# Building an Antibody Fv Against a DUF448 Domain-Containing Protein

Target, a DUF448 domain-containing protein from Chloroflexota: MSTKEHVPERTCIACRQIKPKWELVRLVHTPKGDIEIDQRGKKPGRGAYLCKTRGCWELALARDRKNRLAHALRTEITPENRVTLAEYSKTLPSTAMAA

Starting antibody Fv, heavy chain (H:) and light chain (L:), each numbered sequentially: VH: EVQLQQSGVELVRAGSSVKMSCKASGYTFTDYIMNWVKQRPGQGLEWIGYNYPGDGDITYNEKFKGKTTLTVDKSSNTAYMQLRSLTSEDSAVYFCARAFDETDVALFAYWGQGTTLTVSS VL: DIQMTQIPSSLSASLGDRVSISCRASQDIGIELNWYQQKPDGTIKLLIYFASNLYSGVPSRFSGSGSGTDYSLTISNLEQEDIATYFCQQAYSDPYTFGGGTKLEIK

Here is the predicted structure of the unmutated complex.
């Protein structure tokens, strides 16, 4: 019944791996309807998480009928919003840094 | 460590209501979704719904919408489920189950011990 | 509603055996499939998340595979403590549904 959960962890919506929160970028669906990057982790709303790697973002933003990010945040990703998120992803490394 | 302590065994008459509790500890109660799951004797599991204390989202399996009410008390870190108009079909073990995170609402990572409800006619 | 079909409904095997349990979804759910173990005392715990990922603290003799509509849970080198009922569960869309369960007994 009891488990240890002192390290804040989340799943990456793209690769579906459990990661410490500080390895992830939080995205929220705001009341105004756009998906926004929540750099401080304080914005209200339902959160989804992505690794700080370009590959995970490319998967998350792929146009398909079963988009996990859209589903997790209960919203469609508008074309304008997709461009904004894709531009952010270009600032990320192609792979995670080695420990 | 995450712990979910459920209220004790309930023996109630048909037609009445019952309210059972799930007291959470070891984490920030408002950051995570609390699910409820029904298991009738010798049968599988049915998802009832969830309550997200952080934003007040309450979502029901349509099958249970007229039967159940999910609430929380943030000051006591306790989730509640009320069942109304009880029949023998409501006799079951009821589990609370915390989601792993606020995104994956149906990844049931932590489970309470269950509350056994017996409805007598 | 997405129906989850588990086969077999019950299973009897010997210590040290390798067993597999099948789970089929009525539609494509990708990898949004979890496996749970319910011990005879009624306690439930997560074994496998998102089809193939082993949850923390779960013995490595458990493994999961599959995607789309067909999934399996495999237990290698069966041990006495593995006496339990096993459930698959789709996490793709509400209502989130479970398979009917597979009751595992050891001869």
């Amino acid at each position: 019944m009891s488990t240890k959960e002192h390290v804040p962890e989340r799943t990456c919506i793209a690769c579906r791996q459990i990661k410490p929160k500080w390895e992830l970028v939080r995205l929220v669906h705001t009341p105004k309807g756009d998906i926004e990057i929540d750099q401080r982790g304080k914005k209200p709303g339902r959160g989804a998480y992505l690794c700080k790697t370009r590959g995970c973002w490319e998967l998350a933003l792929a146009r398909d009928r079963k988009n996990r990010l859209a589903h997790a945040l209960r919203t469609e990703i508008t074309p304008e919003n997709r461009v904004t998120l894709a531009e952010y992803s270009k600032t990320l490394p192609s792979t995670a840094m080695a420990a | 460590e995450v712990q979910l302590q459920q209220s004790g065994v309930e023996l109630v008459r048909a037609g009445s209501s019952v309210k059972m509790s799930c007291k959470a500890s070891g984490y920030t109660f408002t950051d995570y979704i609390m699910n409820w799951v029904k298991q009738r004797p010798g049968q599988g599991l049915e998802w009832i719904g969830y309550n997200y204390p952080g934003d007040g989202d309450i979502t029901y399996n349509e099958k249970f919408k007229g039967k159940t009410t999910l609430t929380v008390d943030k000051s006591s870190n306790t989730a509640y489920m009320q069942l109304r108009s009880l029949t023998s079909e409501d006799s079951a073990v009821y589990f609370c189950a915390r989601a792993f995170d606020e995104t994956d609402v149906a990844l049931f990572a932590y489970w309470g011990q269950g509350t056994t409800l017996t409805v007598s006619s | 509603d997405i129906q989850m079909t588990q086969i077999p409904s019950s299973l009897s095997a010997s210590l040290g055996d390798r067993v597999s349990i099948s789970c089929r979804a009525s539609q494509d759910i990708g990898i949004e499939l979890n496996w749970y173990q319910q011990k005879p005392d009624g306690t439930i715990k997560l074994l496998i998340y998102f089809a193939s990922n082993l949850y923390s603290g779960v013995p490595s003799r458990f493994s999961g595979s599959g995607s789309g509509t067909d999934y399996s849970l495999t237990i290698s080198n069966l041990e006495q403590e593995d006496i339990a009922t096993y459930f698959c569960q789709q996490a793709y869309s509400d209502p989130y549904t479970f398979g009917g369960g597979t009751k595992l007994e050891i001869k």

Every structure and every effect on binding described here was computed by a structure prediction model that scored the interface; nothing was measured.

## CDR-H1, CDR-H3 and the light-chain framework

The first design combined H:Y32→W, H:D104→N and L:Y49→Q, and it scored far below the starting design, which remained the running best. In the start, H:Y32 in CDR-H1 hydrogen-bonded to target R10 and rested against it. H:D104 in CDR-H3 paired with target R16 and hydrogen-bonded to T11, while L:Y49, a framework residue, covered target I18. The model could not place the variant reliably, so its new contacts are unknown. One plausible factor is that asparagine gave up the negative charge that D104 offered to an arginine, but the three edits were not separated.

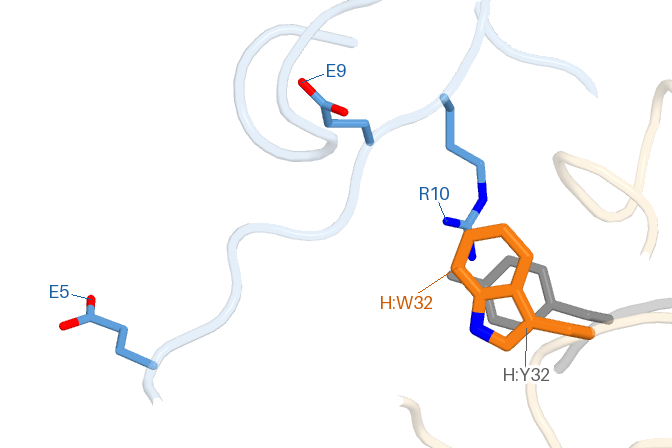
Close-up of H:Y32→W, with the old side chain in gray, the new one in orange and target residues E5, E9 and R10 in blue. Here and below, any dashes link polar atoms that lie close in one sampled model; the text counts only contacts that most of the models share.

Another design paired L:Y49→K with L:S93→P. Its predicted affinity fell, and the running best stayed as it was. L:Y49 had lain against target I18, whereas L:S93 in CDR-L3 had no steady contact to lose. Again the variant's pose was too uncertain to interpret. Lysine may have suited this place poorly because it brought positive charge to a target surface already rich in arginine and lysine, though the proline could equally have contributed.

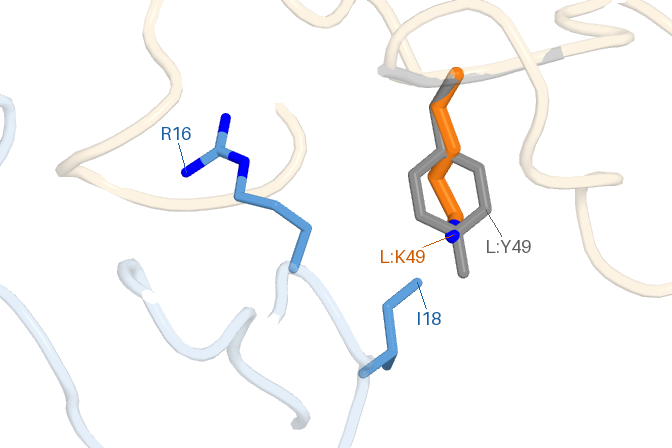
Close-up of L:Y49→K, with target residues R16 and I18.

## CDR-H2 and the target's arginines

The next design joined H:D55→T, H:D57→E and L:Y49→K. The modelled interface deteriorated, and the starting design was kept. In CDR-H2, H:D55 had formed a salt bridge with target R46, and H:D57 had bridged both R46 and R74. The new T55 made only slight contact with target G45, and E57 held R46 but not R74. K49 still lay against target I18. Further away, H:D104 lost its hydrogen bond to T11, L:E32 its salt bridge with R68, and L:N53 its hydrogen bond to Q17. The likeliest single reason is that threonine, being uncharged, could not replace D55's pairing with R46.

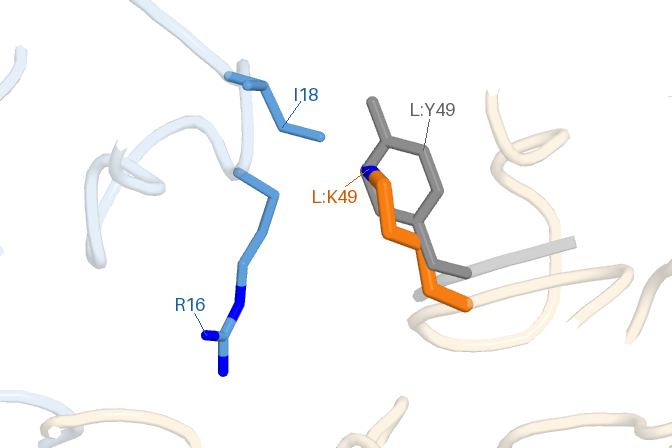
Close-up of L:Y49→K in the design that also carried two CDR-H2 edits, with target residues R16 and I18.

H:D57→E was then combined with H:Y110→L, and the design scored level with the running best, which was not replaced. This time E57 kept salt bridges with both target R46 and R74. H:Y110, in CDR-H3, had no steady target contact before the edit, and neither did L110 after it. H:D104 gained some packing against target T11. Glutamate probably served here because it carries the same negative charge as aspartate, which also suggests that D57→E alone did not account for the previous loss.

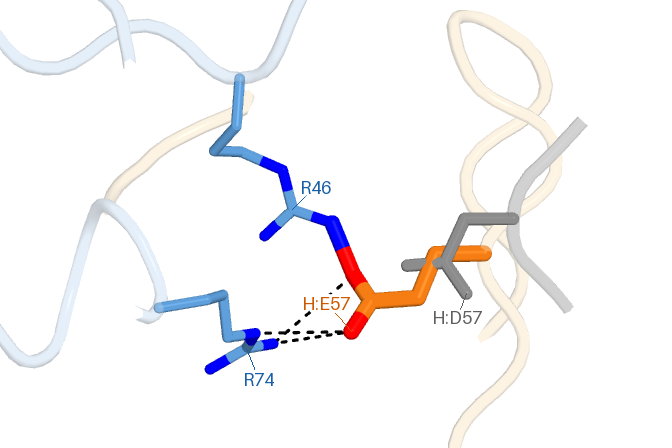
Close-up of H:D57→E, with target residues R46 and R74.

## CDR-L1 beside R16 and R68

Two light-chain edits came together in the next design, L:G30→D and L:E32→D. It scored above the start and became the running best. G30 had made no steady contact, but D30 formed salt bridges with target R16 and R68. At position 32, glutamate had bridged both of those arginines, while the shorter aspartate held only R16. H:D104 also lost its own salt bridge with R16. The predicted gain probably reflected the extra negative charge placed among basic residues, although the pair was not tested apart.

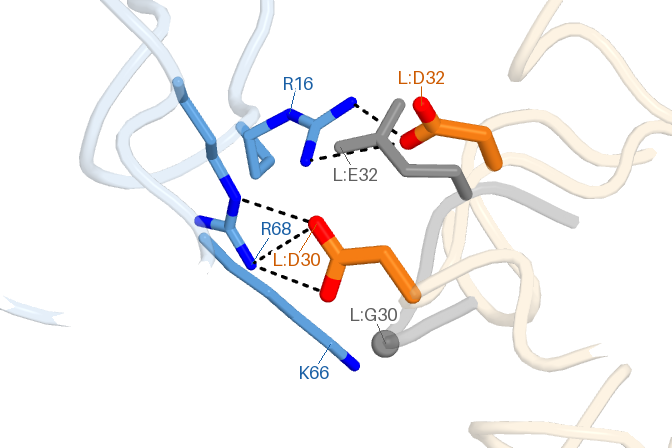
Close-up of L:G30→D and L:E32→D, with target residues R16, K66 and R68.

## The tips of CDR-H2 and CDR-H3

H:G54→L and H:T103→S were added to that design. Predicted affinity rose again, and both edits were carried forward. L54, in CDR-H2, made only slight contact with target G45, where glycine had made none. In CDR-H3, T103 had hydrogen-bonded to the backbone of target G47; S103 lost that bond and kept only light contact with T11, I13, G47, A48, Y49 and A72. Elsewhere, H:D101 came to rest against target T11, L:D32 regained R68, and the backbone of L:Y92 hydrogen-bonded to K66, while L:F50 moved off T11. The local changes do not explain the improvement, and neither edit can be given the credit.

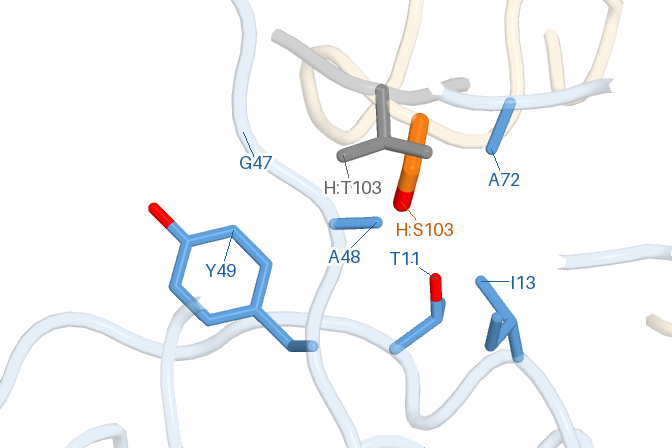
Close-up of H:T103→S, with target residues T11, I13, G47, A48, Y49 and A72.

The next design carried H:E102→D and H:S103→T, and it scored below the running best, which was retained. E102, in CDR-H3, had formed a salt bridge with target R10, hydrogen-bonded to Y49 and rested against G47 and Y49. D102 instead hydrogen-bonded to the backbone of G47 and lay against that residue, losing both R10 and Y49. T103 recovered the hydrogen bond to the G47 backbone and touched I13. Aspartate's shorter side chain may have been the problem, since it no longer reached Y49.

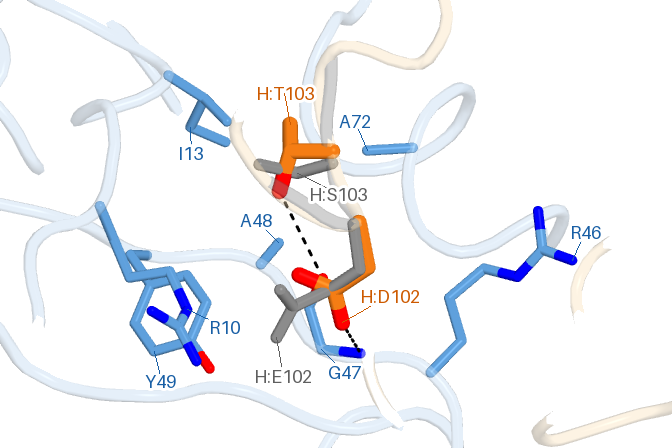
Close-up of H:E102→D and H:S103→T, with target residues R10, I13, R46, G47, A48, Y49 and A72.

The same two edits, H:E102→D and H:S103→T, were then joined by L:S93→D. This too was a predicted loss, and the running best did not change. Here D102 did keep its salt bridge with target R10, and it hydrogen-bonded to the backbone of G47, but contact with Y49 was again missing. T103 behaved as before, D93 found no steady partner, and H:D101 lost its packing against T11. The short reach of aspartate toward Y49 remains a reasonable inference, because that loss was common to both designs.

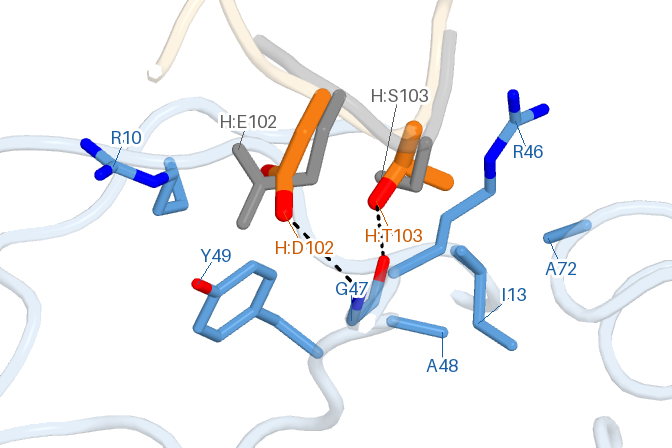
Close-up of H:E102→D and H:S103→T in the design that also carried L:S93→D, with target residues R10, I13, R46, G47, A48, Y49 and A72.

A further design tried H:E102→Q with H:S103→A. The modelled interface deteriorated, and the running best was kept. Q102 made only slight contact with target R26, G47 and Y49, in place of E102's salt bridge with R10 and hydrogen bond to Y49. A103 settled against A48, and H:Y32 no longer packed against R10. Glutamine is close to glutamate in size but has no charge, which may be why the pairing with R10 disappeared.

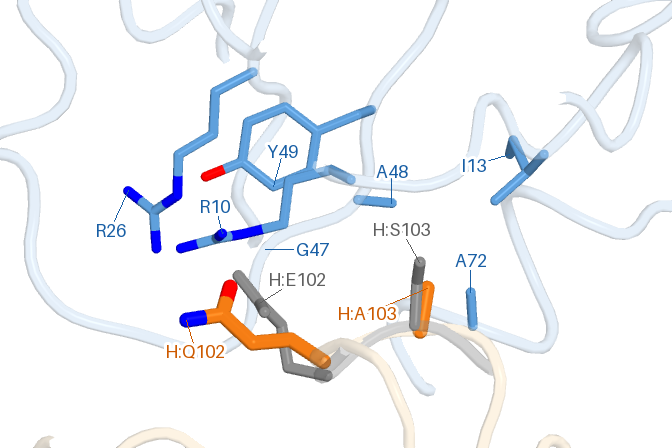
Close-up of H:E102→Q and H:S103→A, with target residues R10, I13, R26, G47, A48, Y49 and A72.

## CDR-H2, CDR-L1 and the light-chain aromatics

H:Y50→W was combined with L:I31→F, and the design scored below the running best, which stayed in place. In CDR-H2, Y50 had hydrogen-bonded to target R74; W50 lay against R74 without that bond. In CDR-L1, I31 had covered part of R16, but F31 made no steady contact. H:D104 gained a salt bridge with R16 and H:E102 packed against R10, yet H:F100 and H:D101 both came away from T11, and D104 lost its hydrogen bond there. Phenylalanine's greater bulk may have fitted poorly beside R16, but the two edits cannot be told apart.

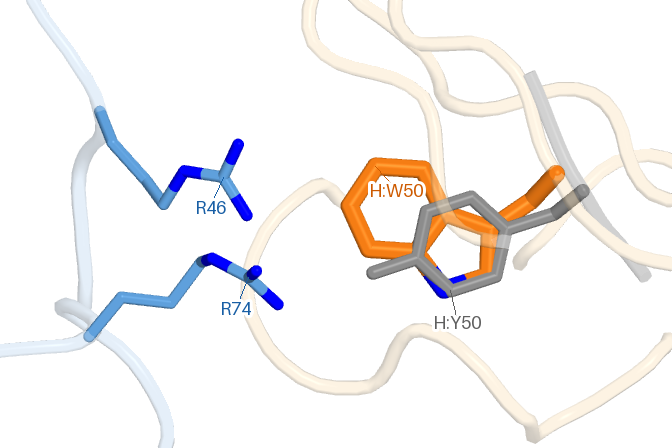
Close-up of H:Y50→W, with target residues R46 and R74.

In the light chain, L:F50→V and L:Y92→V were made together. Predicted affinity fell, and neither edit was kept. V50, in CDR-L2, still lay against target R16 as F50 had. At position 92 in CDR-L3, tyrosine had packed against K66 and hydrogen-bonded to it through its backbone; valine kept only slight contact. H:F100 also left T11, H:D104 lost its hydrogen bond to T11, and L:D32 lost a salt bridge with K66. Valine is smaller than tyrosine and has no aromatic ring, so it probably offered K66 less surface.

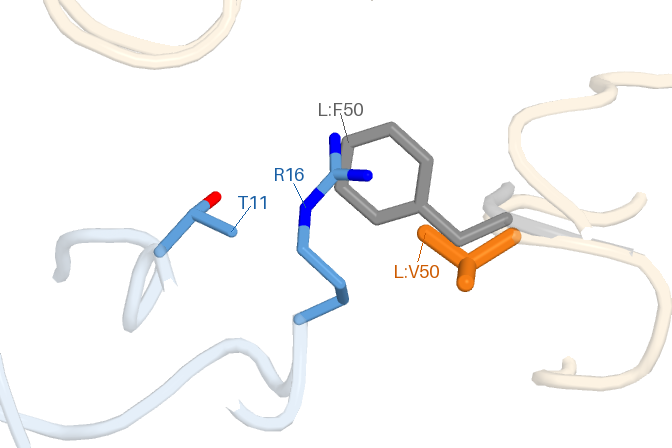
Close-up of L:F50→V, with target residues T11 and R16.

The next design held three edits, H:D57→F, H:S103→D and L:Y92→H, and it scored far below the running best, which was retained. F57 lost both salt bridges, to target R46 and R74. D103 hydrogen-bonded to the backbone of G47 and packed there, and H92 exchanged its K66 contacts for a backbone hydrogen bond to H71. The whole pose shifted: H:Y52 and H:D55 lost R46, and H:D101 lost its hydrogen bond to T11, while H:D104 and L:F50 gained packing on T11 and L:N53 bonded to the R16 backbone. Removing D57's charge from between two arginines probably hurt, but its share of the loss is unknown.

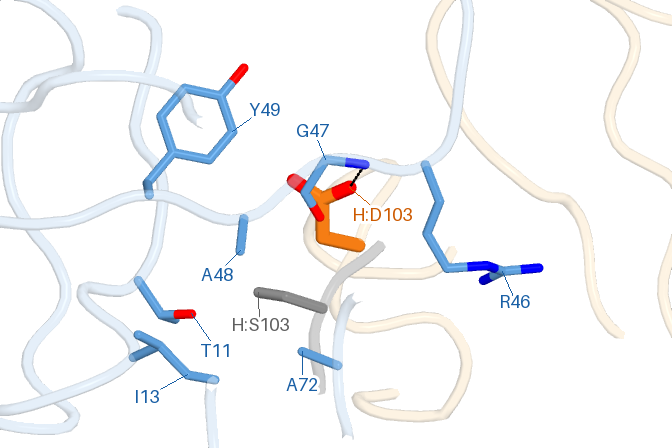
Close-up of H:S103→D, with target residues T11, I13, R46, G47, A48, Y49 and A72.

## The body of CDR-H3

Three CDR-H3 edits followed: H:A99→N, H:S103→T and H:V105→I. The design scored above the running best and took its place. N99, like A99, had no steady target contact. T103 packed against target Y49, and I105 reached T11 and I13, which V105 had not. H:D104 gained salt bridges with R46 and R74, and H:E102 packed on R10, although H:Y32 lost R10 and H:F100 lost T11. Isoleucine's extra bulk probably helped it cover T11 and I13, but the gain belongs to the three edits as a group.

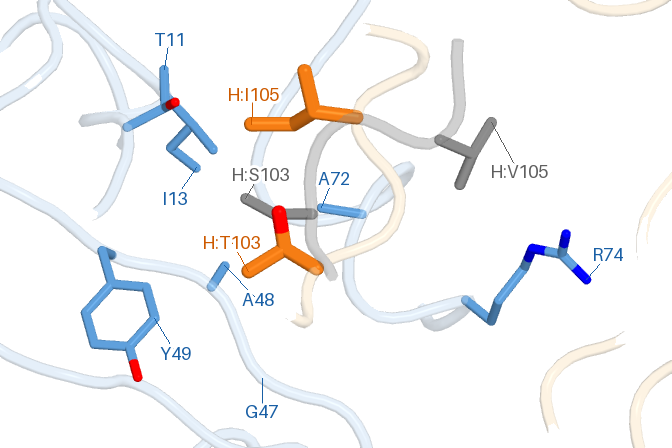
Close-up of H:S103→T and H:V105→I, with target residues T11, I13, G47, A48, Y49, A72 and R74.

H:E102→I was then paired with L:Y49→D, giving a large predicted loss; the running best stood. E102 had been bridging and packing against target R10 while also holding Y49, and L:Y49 had covered I18. No reliable placement emerged for the variant, so what replaced those contacts cannot be said. Isoleucine has no charge to pair with R10, which may be part of the reason.

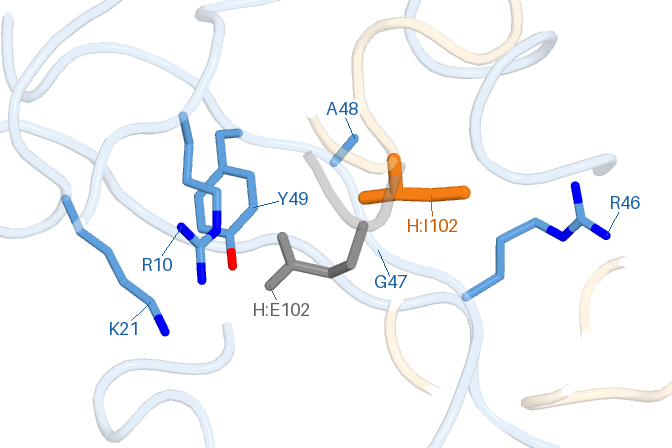
Close-up of H:E102→I laid onto the earlier design's pose, with target residues R10, K21, R46, G47, A48 and Y49.

## Light-chain loops and the centre of CDR-H3

Another design brought together L:I31→H, L:N53→F and L:Y92→D. It scored far below the running best, which was unchanged. H31 lost I31's contact with target R16. F53, in CDR-L2, packed against R16 and Q17 in place of N53's hydrogen bond to Q17, and D92 made a salt bridge with K66 but lost tyrosine's packing and backbone hydrogen bond. H:D104 exchanged R46 and R74 for R16, H:E102 stopped packing on R10, and H:D101 and H:T103 gained contacts with T11. With several contacts won as well as lost, the size of the drop is not clearly explained.

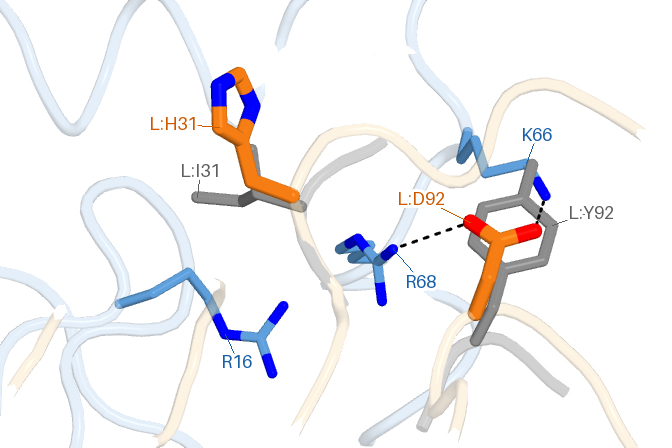
Close-up of L:I31→H and L:Y92→D, with target residues R16, K66 and R68.

H:D104→S and L:D32→P came next, and predicted affinity fell sharply, leaving the running best as it was. S104 hydrogen-bonded to target T11 but gave up the salt bridges with R46 and R74. P32 lay against R16, where D32 had bridged R16 and R68. H:E102 switched from R10 to R26 and G47, and H:T103 left Y49. Both edits removed a negative charge from beside arginines, a likely cause of the loss, though their shares cannot be divided.

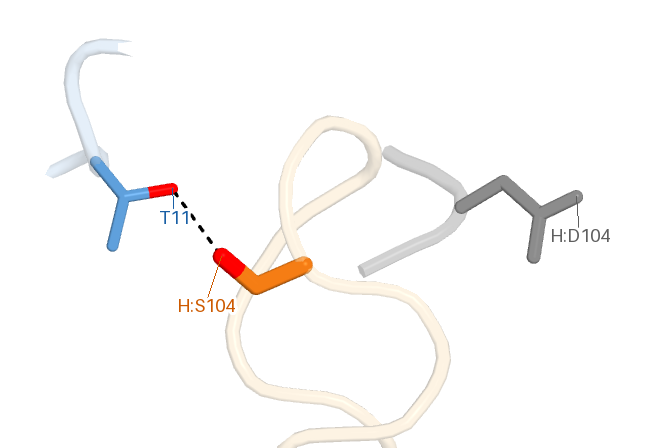
Close-up of H:D104→S, with the old binder laid onto the new pose and target residue T11 shown.

A design with L:Y55→K and L:S93→D scored about the same as the running best, which was not replaced. Y55, in CDR-L2, had packed against target I18, and K55 had no steady contact. D93 made slight contact with K66 and H71. The lost packing may have mattered little because L:Y49 also covers I18, although a small benefit from D93 could have masked a cost.

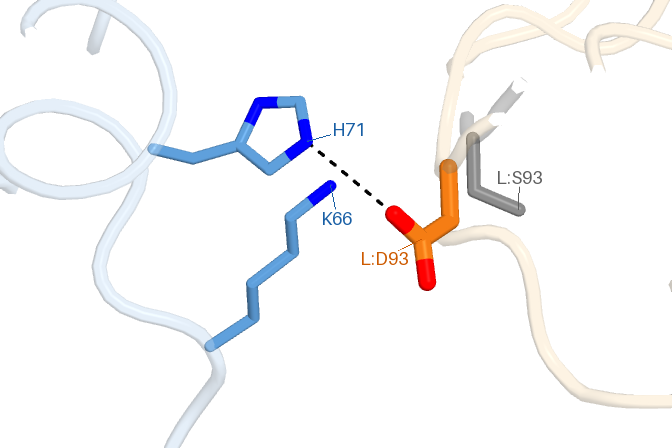
Close-up of L:S93→D, with target residues K66 and H71.

The best design overall was therefore the one that added H:A99→N, H:S103→T and H:V105→I, on top of L:G30→D, L:E32→D and H:G54→L. Position H:103 had returned to its original threonine. Its predicted score was far above that of the start.

Final design: VH: EVQLQQSGVELVRAGSSVKMSCKASGYTFTDYIMNWVKQRPGQGLEWIGYNYPLDGDITYNEKFKGKTTLTVDKSSNTAYMQLRSLTSEDSAVYFCARNFDETDIALFAYWGQGTTLTVSS VL: DIQMTQIPSSLSASLGDRVSISCRASQDIDIDLNWYQQKPDGTIKLLIYFASNLYSGVPSRFSGSGSGTDYSLTISNLEQEDIATYFCQQAYSDPYTFGGGTKLEIK

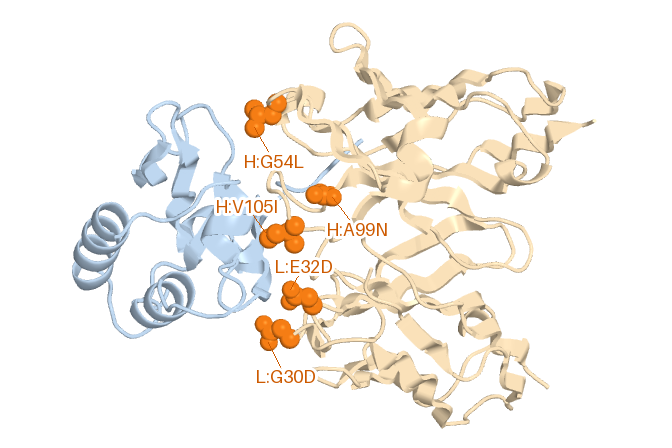
The whole final complex, with the target in pale blue, the binder in pale orange and the side chains that differ from the start as orange spheres.

## What this target wants from a binder

The target presents a strongly basic face, and the predictions favor answering it with well-placed negative charge. H:D55 and H:D57 face R46 and R74, and glutamate was tolerated at 57. L:D30 and L:D32 face R16 and R68. H:D104 moved among several arginines, and both designs that replaced it with an uncharged residue fell far behind, always alongside other edits.

H:E102 looks especially demanding. Aspartate, glutamine and isoleucine all appeared in losing designs, which favors a side chain with both glutamate's charge and its length, to serve R10 and Y49 together. Beside it, H:103 accepted serine or threonine in improved designs, and H:I105 adds greasy cover over T11 and I13.

On the light chain, the predictions favor keeping tyrosine at 49 over I18, tyrosine at 92 against K66 and isoleucine at 31 against R16, since every design that changed them lost ground, though never through one edit alone. L:Y55 seems more forgiving.

What to avoid, then, is neutralizing the acidic positions, shortening H:E102, or trading away the light-chain aromatics at 49 and 92. An added acid is no guarantee of a gain either: its value depends on where it sits and on what it displaces.